Researcher: How can a nanobody grip a surface where greasy side chains lie among charged and polar ones, across both helices and strands? The site belongs to a STAS/SEC14 domain-containing protein from Pontibacter.

The target is: MKKELRNCDDEVYFTVETDAQNGWIRGCWYGIVPIEQIKSASLLYVDCLQRSPYTKILSDIRYLKSSFLDANDWLERVCLAPAVQAGLTSFAYLIPEDFTDKLAVEDFCRRAQGSFRVHIYDNEDDAVEWLKGCK

The starting nanobody is: EVQLVESGGGLVQAGGFLRLSCELRGSTLSTSNMAWFRQAPGKEREFVAGMIGNISLGEFVKGRFTISRDNAKSTVYLQMSSLKPEDTAIYFCARWRIDPSSGSGFVIDYWGRGTQVTVSS

Folding the sequences together gives this model.
Amino acid sequence: MKKELRNCDDEVYFTVETDAQNGWIRGCWYGIVPIEQIKSASLLYVDCLQRSPYTKILSDIRYLKSSFLDANDWLERVCLAPAVQAGLTSFAYLIPEDFTDKLAVEDFCRRAQGSFRVHIYDNEDDAVEWLKGCK
Amino acid sequence: EVQLVESGGGLVQAGGFLRLSCELRGSTLSTSNMAWFRQAPGKEREFVAGMIGNISLGEFVKGRFTISRDNAKSTVYLQMSSLKPEDTAIYFCARWRIDPSSGSGFVIDYWGRGTQVTVSS
Repeated sequence: MKKELRNCDDEVYFTVETDAQNGWIRGCWYGIVPIEQIKSASLLYVDCLQRSPYTKILSDIRYLKSSFLDANDWLERVCLAPAVQAGLTSFAYLIPEDFTDKLAVEDFCRRAQGSFRVHIYDNEDDAVEWLKGCK
Repeated sequence: EVQLVESGGGLVQAGGFLRLSCELRGSTLSTSNMAWFRQAPGKEREFVAGMIGNISLGEFVKGRFTISRDNAKSTVYLQMSSLKPEDTAIYFCARWRIDPSSGSGFVIDYWGRGTQVTVSS
């Protein structure tokens, strides 16, 4: 399964797909993404979790060019419990090495405490290794 | 023709309870994403509670409102408890879908006509 979301300029800003070989969901983010588009992508994550047997997400934000900090309150209120109900246990961020939006990621991790595990990696091999070790 | 028919609104005292109902006609509820919105006088319509498939989205109004569905009756419910005067609004049922061609990533397919909820102090 693979789905994508496009902005009003017909550019892809988010893709989500099942990785059957590894047993998780991979999401990829691109460009400047306003808060309403973050909300829609997050709903698509929940939909994918609900429709698949997978409990793990690899969320690739290496190409995201904007902060998502302002969306985190809405994500906590609206999406975290549904994601857990849909089976989410392990969530890995894949960040660029020159990552500048540390506040957004740290804030998300704090809000997710007690719901599911969130780990952050600046290279794909480490993120993959961690997700493979999760039950 | 797809229709959403809300019912169950009315006048209730603060601290009271209401259960709103929304019957989906002309389509299959079990394959639909549903939501409740509300609009207070002079305000924009705001999201209250939703379902993506069979999963409820988030906690709504500090855990006082609960969304549920009965596919056999083709009906979605909003259970409202501990009502406050600020909950006074027209409540709308909506069916929605994620739309990857939309600039916002989703669209509301159908709106109900709404049902009035009035909470007296």

Modeller: It has to cover the greasy parts without leaving buried polar groups unpaired. Every structure and binding outcome here is computed, not measured. Numbering runs sequentially along each chain, without an antibody scheme.

Researcher: What does P100Y do in the binder's CDR3 loop?

Modeller: It is predicted to boost binding greatly and becomes the running best. Proline rests on target L5 and forms a backbone hydrogen bond with R6. Tyrosine keeps both, adds packing on target K3 and L44, and hydrogen-bonds to K3. Its ring probably helps by bridging strand and helix. Binder G103 also gains a backbone bond to target R6.

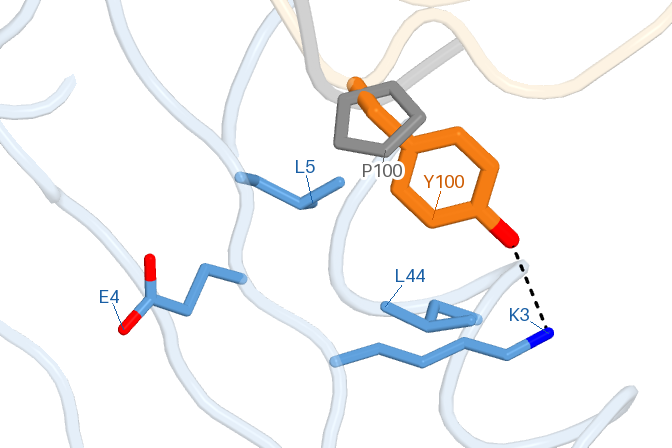
P100Y, with the old side chain gray, the new one orange, and target K3, E4, L5 and L44 blue. Dashes in these pictures mark polar contacts in a single prediction; a bond that most other predictions lack is treated as absent in the text.

Researcher: And G58A/G103S, in CDR2 and CDR3?

Modeller: That variant is far inferior by the score. The glycine backbones bond to the target, G58 with V78 and G103 with R6 and Q37. Afterwards no reliable pose emerges, and neither change can be singled out.

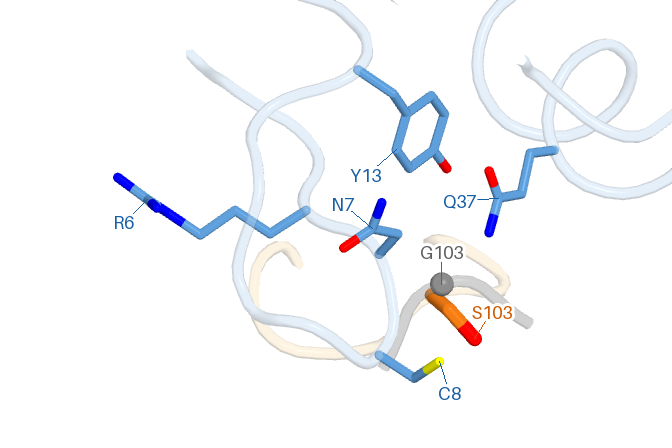
G103S beside target R6, N7, C8, Y13 and Q37.

Researcher: What about N54R/G103Q/S104Y?

Modeller: It is superior by the score, and all three changes carry forward. Q103 lies against target N7 and C8, its backbone bonding to Y13 and Q37. Where serine grazed target E36, Y104 covers E36, Q37 and S40, with a backbone bond to S40. R54 loses asparagine's backbone bond to target Q50. The broader CDR3 packing plausibly outweighs the losses, which include binder Y100's bond to target K3.

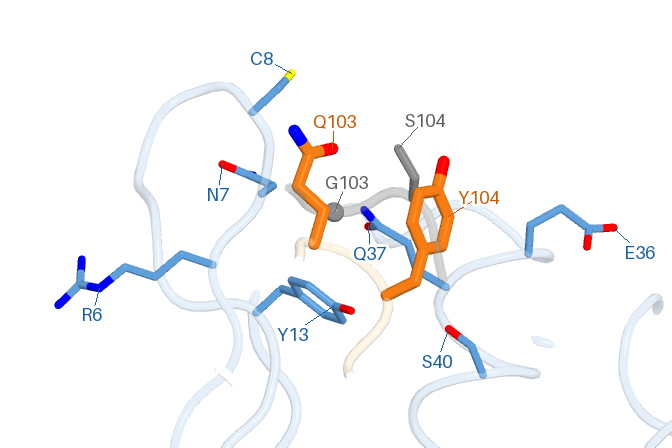
G103Q/S104Y among target N7, C8, Y13, E36, Q37 and S40.

Researcher: How does G53N/I98Y fare?

Modeller: It is predicted to diminish binding sharply. G53 skims target Q50 and I98 sits against L44 and D47, but the variant cannot be placed with confidence. Crowding at either position is possible.

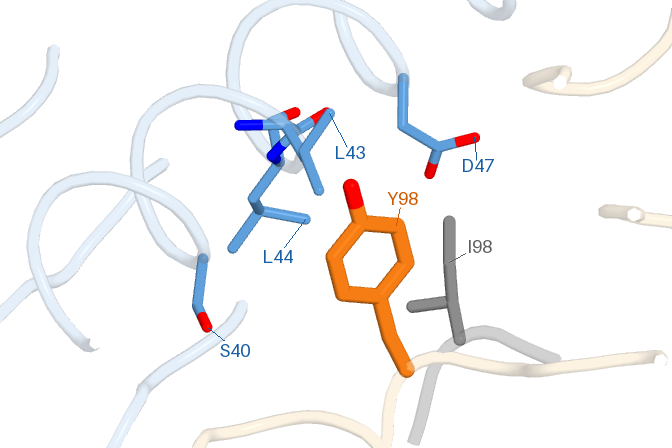
I98Y near target S40, L43, L44 and D47.

Researcher: And S56H/Y100K?

Modeller: By the score it is far inferior, with no dependable pose. S56 only brushes target P82 and Q85, whereas Y100 now spans target K3, L5, V16 and L44. Replacing that ring with a charge is the likelier cause, though the changes are not separated.

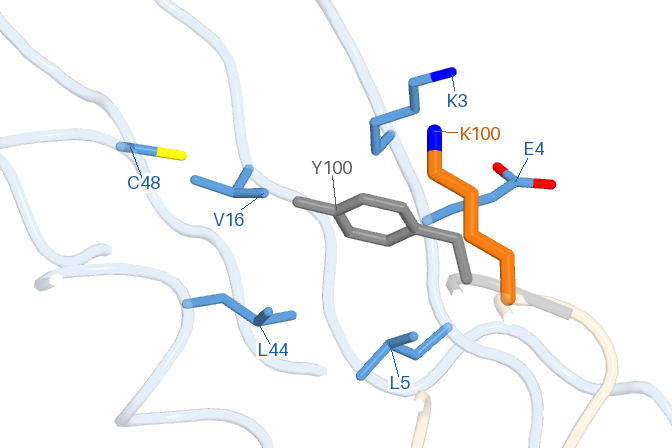
Y100K laid onto the earlier pose, with target K3, L5, V16 and L44.

Researcher: What happens with E59W/G105I?

Modeller: The pair is predicted to diminish binding greatly. E59's faint contact with target R77 gives way to a tryptophan with no stable partner. I105 packs against target L5, S40 and L44, which glycine hardly reaches, but binder Y100 loses target V16. Isoleucine may be competing for the tyrosine's space.

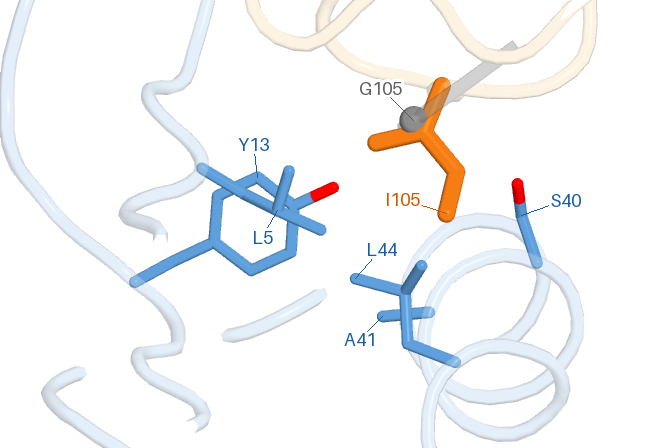
G105I among target L5, Y13, S40, A41 and L44.

Researcher: What about reverting with R54N?

Modeller: It is about level by the score, so R54 stays. Either residue merely grazes target Q50 and Q85, although binder I52 loses its backbone bond to Q50. This suggests the earlier gain comes from G103Q, S104Y or both.

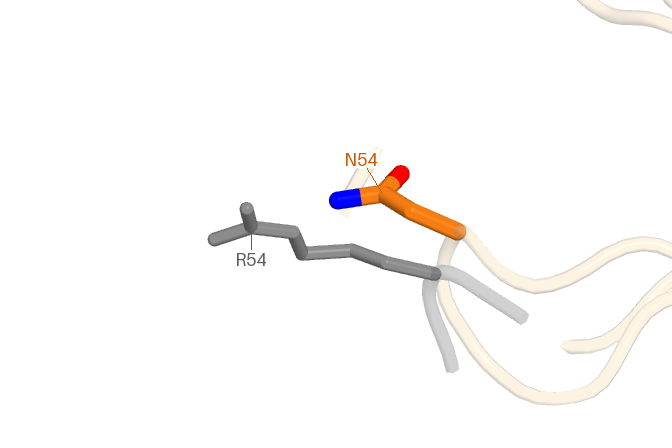
R54N, with no target residue close enough to draw.

Researcher: And Y100L?

Modeller: Leucine is far inferior by the score. Tyrosine's contacts with target K3, L5, V16 and L44 give way to an uncertain pose. Since this change stands alone, greasiness appears insufficient here; tyrosine's reach, flat face or hydroxyl probably matters.

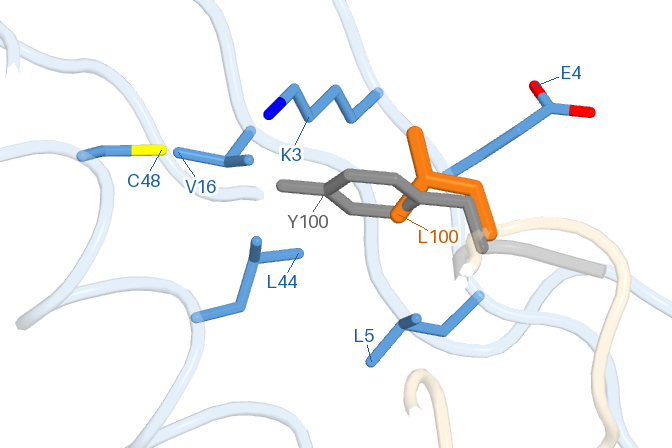
Y100L beside target K3, L5, V16 and L44.

Researcher: What does Y100Q/Y104F do?

Modeller: It is predicted to diminish binding severely. The pose shifts, and both tyrosines' packing dwindles: Q100 skims target L5 and R6, while F104 skims target E36 and S40. Binder Q103 also loses its backbone bond to target Y13. Whether Y104's hydroxyl matters remains unresolved.

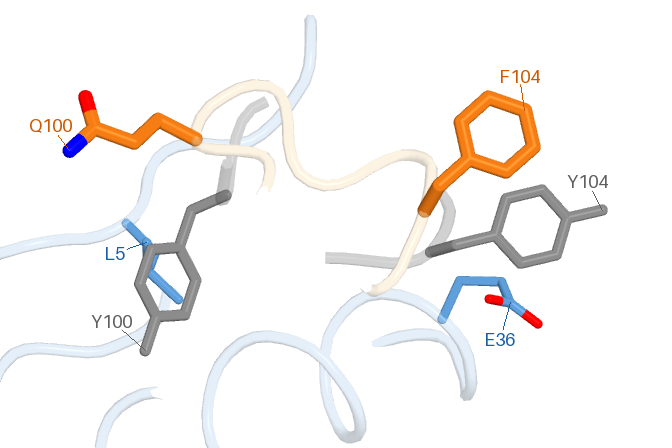
Y100Q/Y104F near target L5 and E36, with the old binder laid onto the new pose.

Researcher: And Q103K?

Modeller: This change alone is far inferior by the score. Glutamine fits against target N7 and C8, with backbone bonds to Y13 and Q37; lysine yields no trustworthy placement. That niche may suit a neutral amide better than a longer, charged chain.

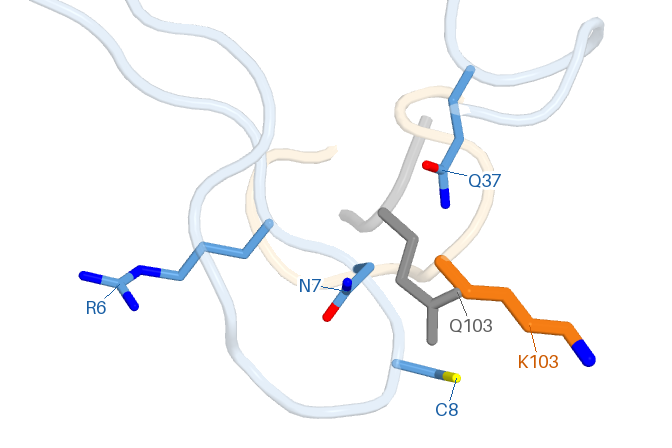
Q103K near target R6, N7, C8 and Q37.

Researcher: How about L57Q/G105S/F106S?

Modeller: Together they are predicted to diminish binding greatly, leaving the pose unresolved. Beforehand, L57 covers target L43 and P82, G105 brushes target L5 and L44, and F106 meets target S40. Losing hydrophobic side chains is a plausible cause, but the blame cannot be divided.

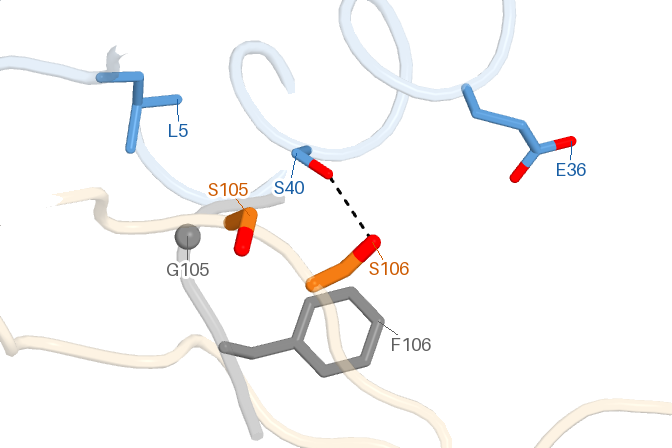
G105S/F106S beside target L5, E36 and S40.

Researcher: And I52T/I98F?

Modeller: The variant is far inferior by the score and has no convincing pose. Both isoleucines lean on target D47; I52 also bonds through its backbone to target Q50, and I98 meets target L44. Both aromatic replacements at 98 fare poorly, suggesting limited room, though neither comes alone.

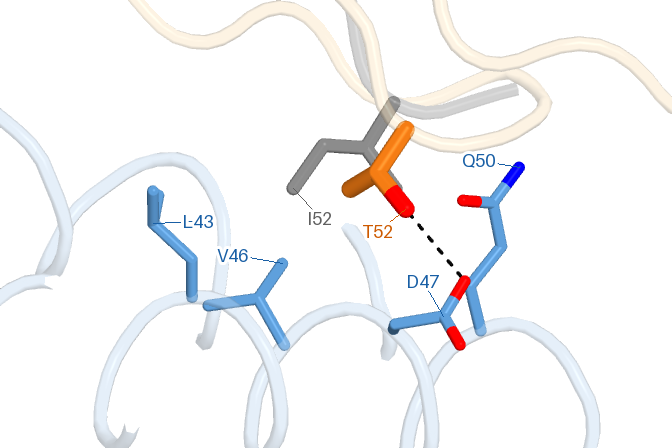
I52T near target L43, V46, D47 and Q50.

Researcher: What about S56F/L57F in CDR2?

Modeller: It is predicted to boost binding and becomes the running best. F57 keeps leucine's contacts with target L43 and P82 and adds V78, while F56 only grazes P82. Binder E59 gains a hydrogen bond to target W74 and a salt bridge with R77, although binder Y104 loses packing on target S40. Fuller coverage of the greasy patch by F57 may help, but its contribution is not isolated.

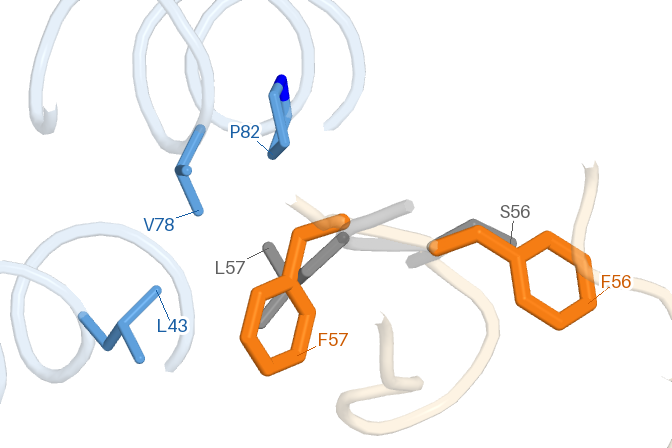
S56F/L57F beside target L43, V78 and P82.

Researcher: And I55M?

Modeller: By the score, methionine is far inferior. Isoleucine contacts target Q50, P82, Q85 and A86; methionine retains only Q85 and A86, and binder Y100 loses target V16. A compact, branched side chain seems to fit better between these helices.

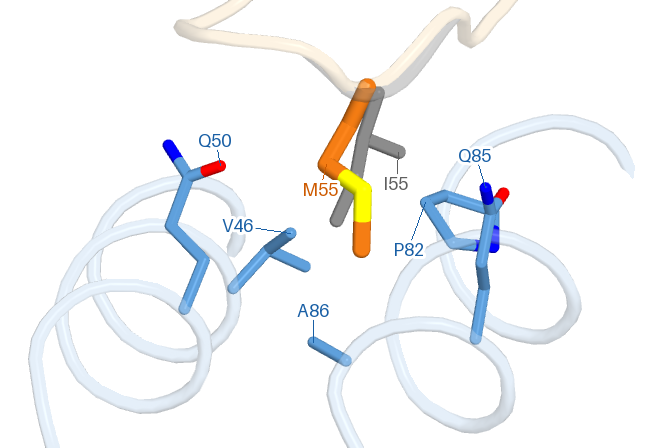
I55M among target V46, Q50, P82, Q85 and A86.

Researcher: How does F57V/E59L compare?

Modeller: It is inferior by the score. V57 still meets target L43, V78 and P82, but L59 trades glutamate's bonds to target W74 and R77 for packing on V78. Extra greasy contacts from binder I52 and I55 apparently cannot offset the lost bonds, the smaller residue at 57, or both.

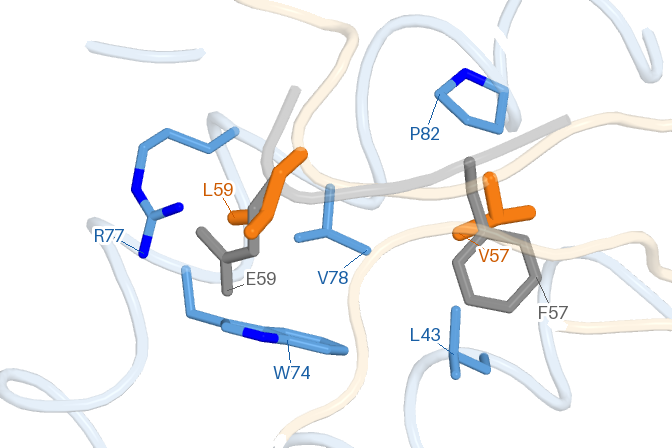
F57V/E59L near target L43, W74, R77, V78 and P82.

Researcher: And G53H/E59Y?

Modeller: That pair is predicted to diminish binding steeply. Y59 lies against target W74, R77 and V78 without glutamate's hydrogen bond or salt bridge. G53 skimmed target Q50, whereas H53 finds no lasting contact. Binder I52, Y100 and Q103 each lose a packing partner too. The missing charge may contribute, as may the bulk at 53.

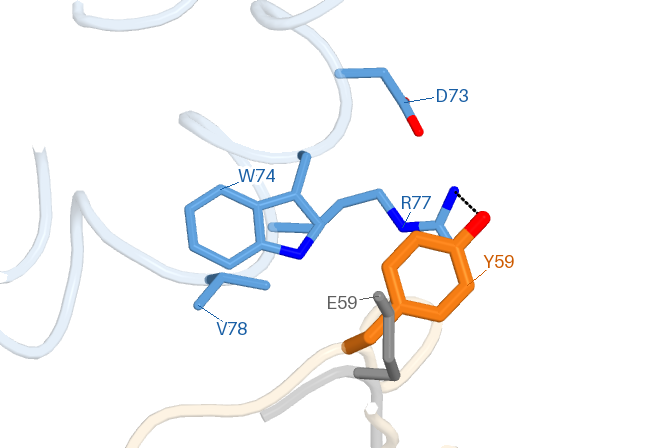
E59Y beside target D73, W74, R77 and V78.

Researcher: Which design is best overall?

Modeller: The one carrying N54R/S56F/L57F/P100Y/G103Q/S104Y. It is far superior to the start by the score, and its interface is confidently predicted.

Its sequence is: EVQLVESGGGLVQAGGFLRLSCELRGSTLSTSNMAWFRQAPGKEREFVAGMIGRIFFGEFVKGRFTISRDNAKSTVYLQMSSLKPEDTAIYFCARWRIDYSSQYGFVIDYWGRGTQVTVSS

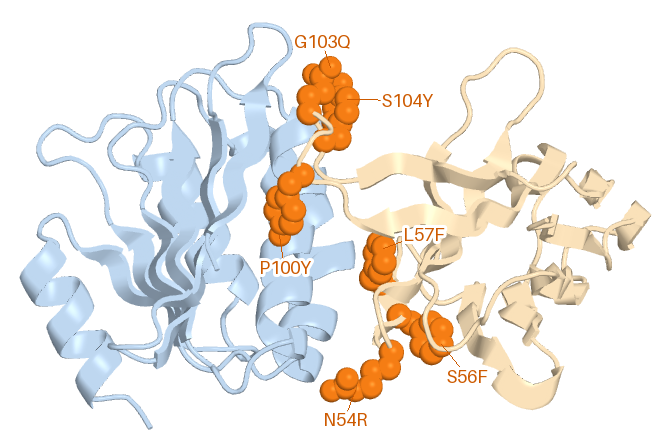
The final complex, with the target pale blue, the binder pale orange and the changed side chains as orange spheres.

Researcher: What does this target want from a binder?

Modeller: In CDR3, the predictions favor tyrosine at 100, spanning target K3, L5, V16 and L44, and neutral glutamine at 103, beside target N7 and Q37. Less directly, they support tyrosine at 104 over target E36 and Q37, and isoleucine at 98 against target L44 and D47.

In CDR2, they favor branched isoleucine at 55 and, on evidence from combined changes, phenylalanine at 57 over target L43, V78 and P82, with glutamate at 59 pairing with target W74 and R77.

They argue against losing the ring at 100, placing lysine at 103 or using methionine at 55. More tentatively, they discourage enlarging binder G53 or G105, putting aromatics at 98, or exchanging the charge at 59 for extra packing.